# Designing a helical minibinder against a phosphoribulokinase/uridine kinase domain

The site considered here mixes nonpolar side chains with charged ones, spread over helices, strands and loops. A binder must cover the leucines, isoleucine and prolines without leaving nearby arginines and carboxylates stripped of water and short of partners. The target is a phosphoribulokinase/uridine kinase domain-containing protein from Pseudomonadota, and the binder is a helical protein of 70 residues.

Target sequence: MPTTTPADLAPLIKRILAISPQGRRTLVALSGAPASGKSTLAQQLTTAINAQHPCAALVPMDGFHLDNAILQQRGLQSRKGAPETFDASGFLHLIQRLATEPEVFVPLFDRNRDIAIAGAARIGPEHSILIVEGNYLLLDEQPWSQLRSYWDLSIRLDVPLAILEARLIERWRDQGLAEPAARQRALGNDIPNARRIIQQALPADLTL

Starting binder sequence: QDEDSPDEVLILYAYARFRIQESGGNTREALEAAIAFIAERAEKHGQKSPRKRREYEALLETLRERLEEQ

In silico complex, binder last:
């Protein structure tokens, strides 16, 4: 494994390990806008916890993207990534199962093929800590708001919008779009999604 | 490998903010430590990436404004 800065994460890991609910998994929500670094931090936390106690697994929300065919039928393709373009009720049900069921299979999103893959990762009895990462884990809109009661610890990454905007434009350019098209994608969809997250934010235990 | 990750800036900022939060939030001492930590990284790494430099500068400005409000 490439080195991270494990000493930088140690106090947060200590807080997570201390939760230890009886008879169920610890569910840690790591939420943030697109391009906020949440996926990277979630992976680093999972890896660092597992280096001490091999009991953590990463559960990304993005496996619950509605398929492009459904989005096209609903006229939502240009809004892919917005709250209404996910199977939010299915994700809520998965979180309910993850709290107590000994073995659960979760979907993952394949960015290269732009599809969700069902049954792509296993959560087993050895995984007592789940790092759940996604954009809308603390969104004050139904049904997303029902997720809050399941989080043993909620973490929001609070990144200035200007930084997100620059990162999102560059992300689209890195995918091969010319500057005007990259700006259209970022400003027309990604930034409205980020504003919605900020404007409809539930309180988090940690705002980082 | 991941030391040059484009997300490094935001992860270091999150860590700094976590330490401020542990100190009761906005104490002068925690803010000064966070500013020093981020400034050192800005000097070390920001010169090689215009995006990283802009991001470090924006984050430092945010922290310095909070310090002035103390």
């Amino acid at each position: 494994m490439p080195t991270t800065t494990p000493a930088d994460l140690a106090p947060l890991i200590k807080r997570i390990l201390a939760i230890s609910p009886q008879g169920r998994r610890t569910l840690v929500a790591l939420s943030g806008a697109p391009a906020s670094g949440k996926s990277t931090l979630a992976q680093q936390l999972t890896t660092a916890i597992n280096a001490q106690h091999p009991c953590a697994a990463l559960v990304p929300m993005d496996g619950f993207h509605l398929d492009n065919a459904i989005l096209q039928q609903r006229g939502l393709q240009s809004r892919k990534g917005a709250p209404e373009t996910f199977d939010a009720s299915g994700f809520l049900h998965l979180i309910q199962r993850l709290a107590t069921e000994p073995e659960v299979f979760v979907p993952l999103f394949d960015r290269n093929r732009d599809i969700a893959i069902a049954g792509a990762a296993r959560i087993g009895p050895e995984h007592s800590i789940l790092i759940v990462e996604g954009n809308y884990l603390l969104l004050d809109e139904q049904p997303w708001s029902q997720l809050r009661s399941y989080w043993d610890l909620s973490i929001r990454l609070d990144v200035p919008l200007a930084i997100l905007e620059a990162r999102l434009i560059e992300r689209w350019r890195d995918q091969g779009l010319a500057e005007p098209a990259a700006r259209q994608r970022a400003l027309g969809n990604d930034i409205p999604n980020a504003r919605r997250i900020i404007q409809q934010a539930l309180p988090a235990d940690l705002t980082l | 490998q991941d030391e040059d990750s484009p997300d490094e800036v935001l992860i270091l900022y999150a860590y700094a903010r976590f330490r401020i939060q542990e100190s009761g939030g906005n104490t002068r001492e925690a803010l000064e430590a966070a500013i020093a930590f981020i400034a050192e990284r800005a000097e070390k790494h920001g010169q090689k990436s215009p995006r990283k430099r802009r991001e470090y500068e924006a984050l430092l400005e945010t922290l310095r404004e909070r310090l002035e409000e103390q």

All structures and binding outcomes below come from computational prediction, and none is an experimental measurement. In the starting model, binder helix 1 runs from the target's Thr40 and Arg167 to its Leu206 and Leu208, while helix 3 lies against the target's Pro160 and Ile163. Each variant is built on the best design so far and compared with it.

## The region around the target's Arg167

The first variant is R19H+R51K. Binder Arg19, in helix 1, has no persistent target contact, while Arg51, in helix 3, forms a salt bridge with the target's Glu170 but sits near the like charge of its Arg167. Predicted binding is essentially unchanged, and the starting design is kept. His19 also stays clear of the target. Lys51 preserves the bridge without the close approach to Arg167, and binder Glu22 pairs with the target's Arg15, yet these changes bring no net benefit.

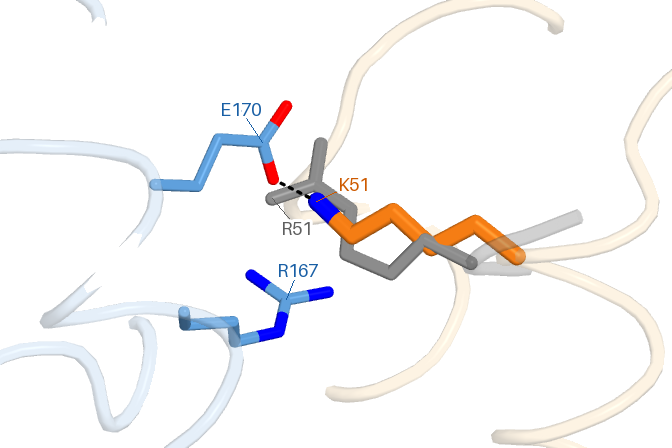
The R51K swap near the target's Arg167 and Glu170, with the old side chain in gray, the new one in orange and target residues in blue. In every panel, a dashed line is a polar contact in that particular model; the text follows the consensus of the predictions, so the two can differ.

D7T+A14V alters helix 1 twice. Binder Asp7 rests against the target's Gly37 and Thr40, hydrogen-bonds to Thr40 and pairs with Arg167; binder Ala14 only grazes the target's Leu157 and Leu208. The result is a large predicted loss, with no reliable placement of the binder. Threonine cannot supply the charge for the salt bridge, and branched valine may crowd its neighbors, so either swap could be responsible.

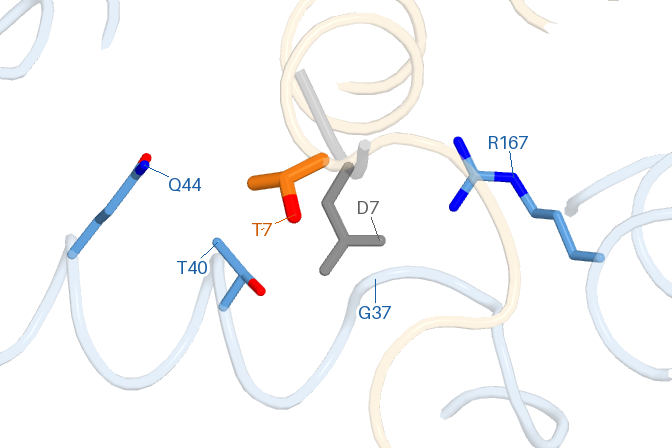
D7T, overlaid on the earlier pose, with the target's Gly37, Thr40, Gln44 and Arg167.

In D7H+L59Y, the same aspartate changes along with binder Leu59, which touches the target's Pro160 and Ile163 from helix 3. This variant underperforms badly in silico, and its binding geometry is uncertain. A mostly neutral histidine is probably a poor partner for arginine, and tyrosine may be too bulky for the leucine's place.

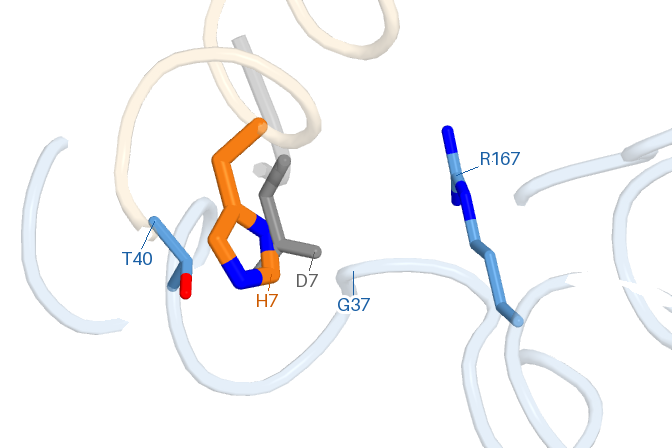
D7H beside the target's Gly37, Thr40 and Arg167.

## The nonpolar surfaces beneath helices 1 and 3

Q21F+R51H replaces binder Gln21, which lies against the target's Leu206, and Arg51, the partner of the target's Glu170. The calculation strongly disfavors the pair. Phe21 still touches Leu206 and binder Thr62 meets the target's Pro160, but His51 makes no lasting contact. Loss of the salt bridge may contribute, although the contacts do not account well for so large an effect.

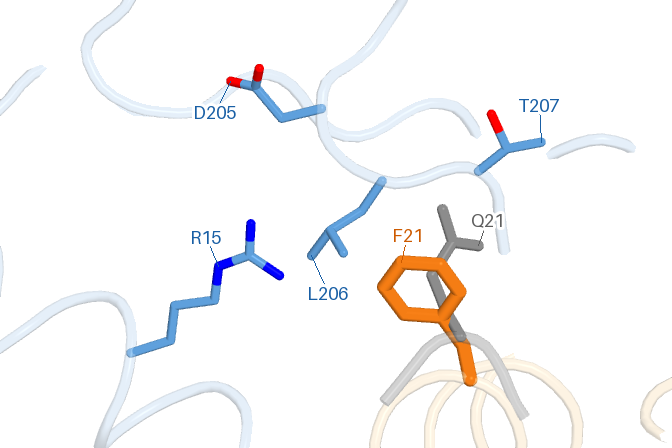
Q21F with the target's Arg15, Asp205, Leu206 and Thr207.

L10R+Q21N changes binder Leu10, nestled among the target's Ser36, Val159 and Arg167, and shortens Gln21 beside the target's Leu206. The swaps are predicted to diminish binding sharply, and no dependable complex emerges. An arginine at position 10 would plausibly bury a positive charge next to another, while asparagine may fall short of Leu206.

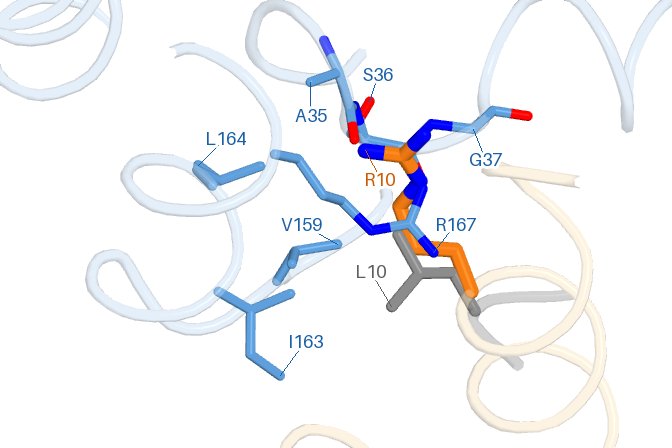
L10R, overlaid on the earlier pose, among target residues including Ser36, Val159, Ile163 and Arg167.

The variant I11Q+E55Q introduces two glutamines. Binder Ile11 contacts the target's Thr40 and Leu41, and binder Glu55 lies along the target's Ile163 while pairing with Arg167. The combination is computed to be highly unfavorable, leaving the binder's position unresolved. It makes a hydrophobic contact polar and neutralizes a salt bridge partner, and either cost could matter.

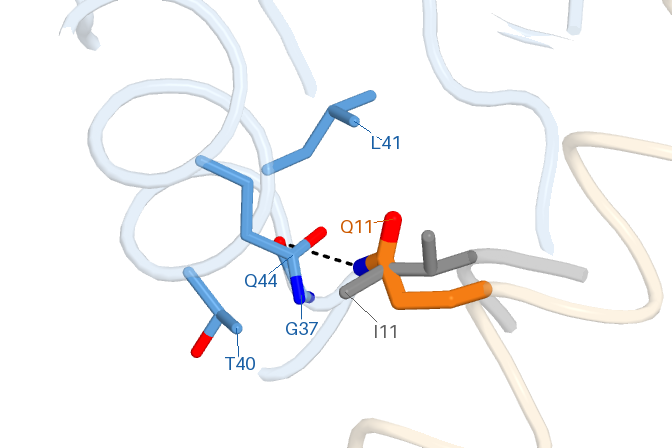
I11Q facing the target's Gly37, Thr40, Leu41 and Gln44.

D4A+A58E removes one acid and adds another. Binder Asp4, at the start of helix 1, has no regular target partner, and Ala58 in helix 3 touches the target's Ile163. The variant outperforms the starting design in silico and becomes the best design so far. Ala4 remains free of the target, whereas Glu58 reaches both Pro160 and Ile163, and binder Tyr15 gains contact with the target's Pro11. Glutamate's methylene groups may cover more of the nonpolar surface, but the benefit cannot be assigned to one swap.

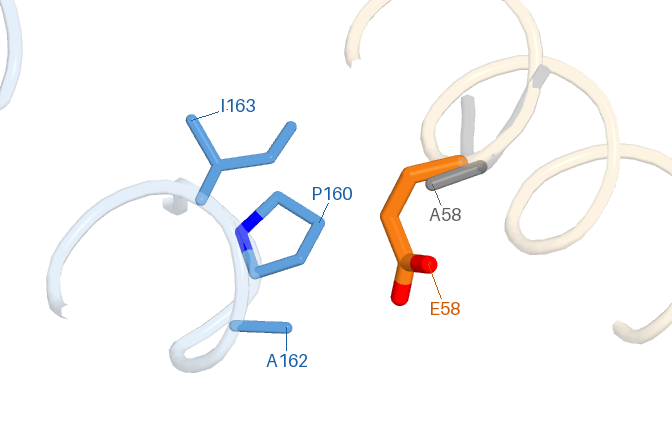
A58E near the target's Pro160, Ala162 and Ile163.

## Helix 1 and the target's two termini

With D4A and A58E carried forward, D7E+R17M lengthens the binder acid that touches the target's Gly37, Thr40 and Arg167. It also replaces binder Arg17, which now pairs with the target's Asp158, hydrogen-bonds to the Thr207 backbone and leans on Leu208. A large predicted loss follows. Glu7 retains the Arg167 bridge and some contact with Thr40, but loses the hydrogen bond and the contact with Gly37. Met17 keeps only Leu208, and binder Glu8 and His45 let go of the target's Thr3. Preserving charge at one position and packing at the other appears insufficient without the accompanying polar bonds.

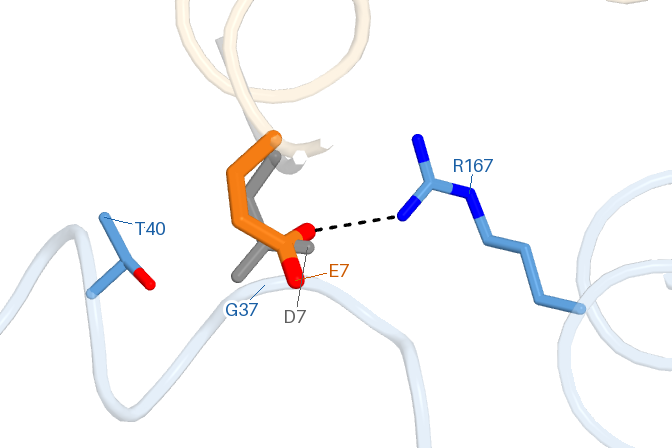
D7E with the target's Gly37, Thr40 and Arg167.

E8D+A14S shortens binder Glu8, which touches and hydrogen-bonds to the target's Thr3, and adds a hydroxyl to Ala14, now in contact with the target's Leu208. The calculation disfavors this variant by a wide margin. The binder shifts: Asp8 pairs with the target's Arg167, and Ser14 only brushes the target's Leu41, Leu157 and Leu208. The binder's first two residues find new partners, but Pro6 loses its backbone hydrogen bond to Arg167, and Asp7 loses Gly37 and its bond to Thr40. The shifted arrangement seems a poor substitute for the original.

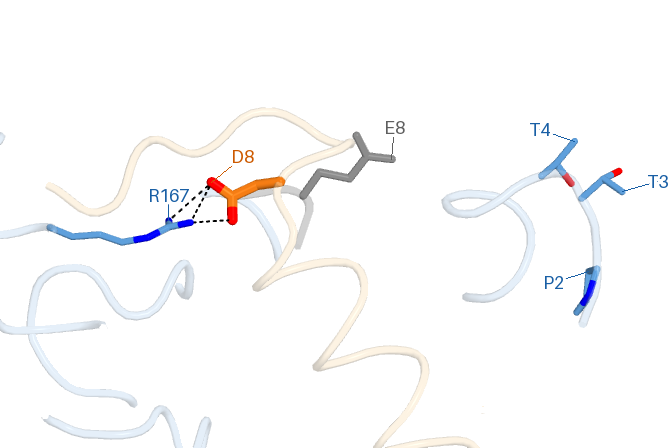
E8D with the target's Pro2, Thr3, Thr4 and Arg167.

In A14P+L59A, the binder residues replaced are Ala14, against the target's Leu208, and Leu59, against its Pro160 and Ile163. Predicted binding is greatly diminished, and the model settles on no trustworthy pose. Proline within a helix disrupts backbone hydrogen bonding, and alanine at position 59 would probably leave a gap.

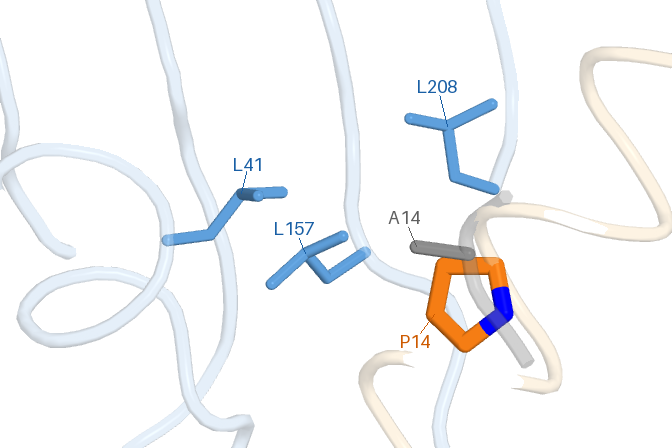
A14P near the target's Leu41, Leu157 and Leu208.

F18L+L59K again changes Leu59, this time with binder Phe18, whose ring spans the target's Pro11, Leu12, Leu206 and Leu208. These swaps are computed to be very unfavorable, and the complex is poorly defined. Leucine may be too small to span that patch, while lysine brings charge to a nonpolar contact.

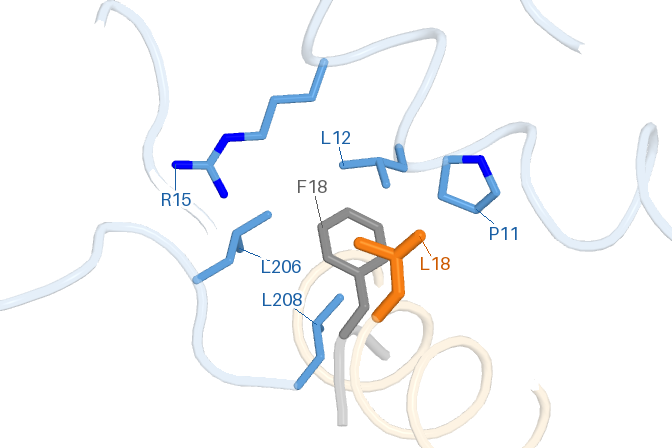
F18L among the target's Pro11, Leu12, Arg15, Leu206 and Leu208.

## The rim and its neighboring contacts

P6L+R41K involves binder Pro6, whose backbone hydrogen-bonds to the target's Arg167, and Arg41 of helix 2, which hydrogen-bonds to the backbone of the target's Thr3. The pair is predicted to boost binding, and this variant becomes the best design so far. Leu6 keeps the backbone bond, while Lys41 only skims Thr3. Binder Glu3 gains a salt bridge to the target's Arg171. Binder Arg51 no longer sits close to Arg167 and touches Glu170 without a salt bridge, and Ala14 loses contact with the target's Leu208. Replacing proline may let the start of helix 1 settle differently, though neither swap is tested alone.

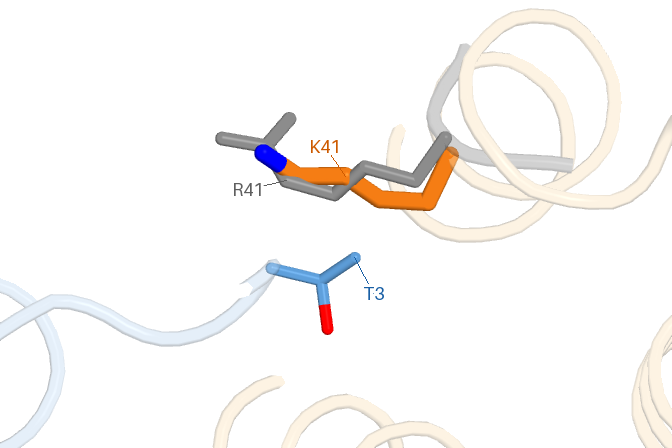
R41K beside the target's Thr3.

Built on that design, K52A+E55D trims two side chains of binder helix 3. Lys52 has no stable target contact, and Glu55 engages the target's Ile163 and Arg167. The outcome is a predicted loss. Asp55 keeps the salt bridge but no longer touches Ile163, and binder Leu10, Gln21 and His45 lose contact with the target's Ile163, Leu206 and Thr3, respectively. New bridges from binder Arg51 and Arg54 to the target's Glu170, and from Arg51 to Asp174, do not appear to repay the lost packing.

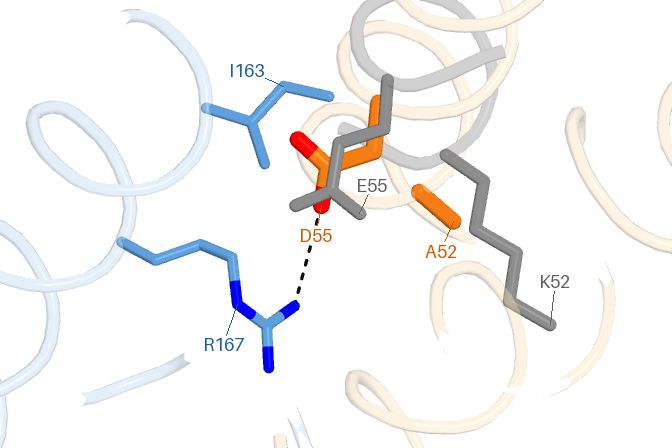
E55D and K52A with the target's Ile163 and Arg167.

D7L+L10F changes neighbors on one face of helix 1. Binder Asp7 links the target's Gly37, Thr40 and Arg167, and Leu10 fits among its Ser36, Val159, Ile163 and Arg167. The variant underperforms severely in silico and cannot be positioned with confidence. Leucine can make neither of the aspartate's polar bonds, and phenylalanine may overfill the adjoining space.

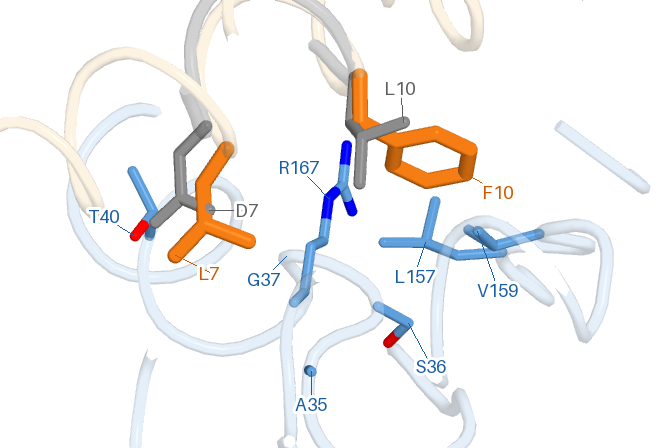
L10F and D7L among target residues including Ser36, Gly37, Thr40, Val159 and Arg167.

E3Y+E8D replaces binder Glu3, paired with the target's Arg171, and Glu8, which touches the target's Pro2 and hydrogen-bonds to its Thr3 backbone. The predicted loss is large. The binder shifts, leaving Tyr3 in marginal contact with the target's Gln44 and Asp8 paired with Arg167. Binder Arg51 regains its bridge to the target's Glu170, but Arg66 loses one to the target's Asp158. Both variants containing E8D move in this way toward an Asp8–Arg167 pair, suggesting that the shorter acid encourages a different alignment.

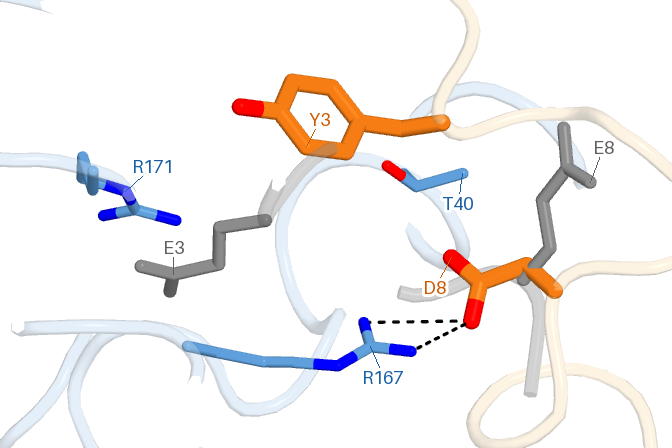
E3Y and E8D, with the earlier binder overlaid on the new pose, near the target's Thr40, Arg167 and Arg171.

I11H+R17E changes binder Ile11, set against the target's Thr4, Thr40 and Leu41, and Arg17, which engages its Asp158, Thr207 and Leu208. The calculation heavily disfavors the variant and yields no credible binding mode. Histidine adds polarity to a largely nonpolar contact, and glutamate would be expected to repel Asp158.

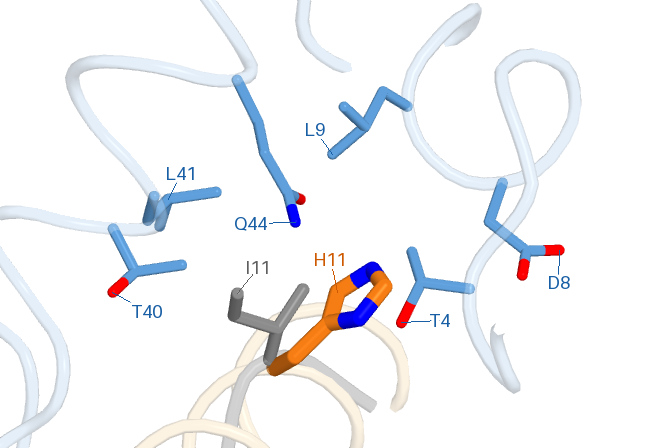
I11H, overlaid on the earlier pose, with target residues including Thr4, Thr40, Leu41 and Gln44.

## The interface as a whole

The best design overall carries D4A+P6L+R41K+A58E. It far outperforms the starting design in silico, and its interface is predicted with confidence.

Final binder sequence: QDEASLDEVLILYAYARFRIQESGGNTREALEAAIAFIAEKAEKHGQKSPRKRREYEELLETLRERLEEQ

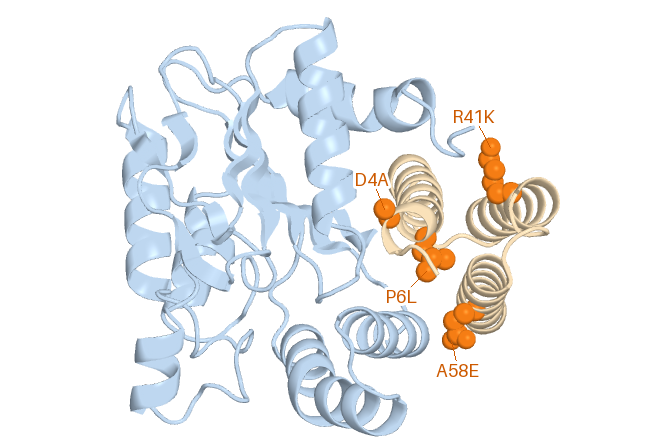
The final complex, with the target in pale blue, the binder in pale orange and the side chains that differ from the start as orange spheres.

Because the swaps come in pairs, preferences at single positions remain inferences. The predictions favor a nonpolar core of binder Leu10 against the target's Val159 and Ile163, Ile11 against Thr40 and Leu41, aromatic Phe18 across Pro11, Leu12, Leu206 and Leu208, and Leu59 against Pro160 and Ile163. Alanine suits binder position 14, and Gln21 borders the target's Leu206.

Around this core, they favor charges of particular reach. The binder offers a short Asp7 to the target's Thr40 and Arg167, a longer Glu55 to Ile163 and Arg167, Glu8 to the N-terminus, Glu3 to Arg171, and Arg17 to Asp158 and the Thr207 backbone. Both predicted gains come from changes at the periphery that leave these residues in place.

The predictions argue against resizing the core side chains or making them polar, placing proline in the middle of helix 1, removing the positive charge at position 17, and neutralizing or changing the length of the acids at positions 7, 8 and 55. They also give no reason to accept extra salt bridges at the expense of existing packing.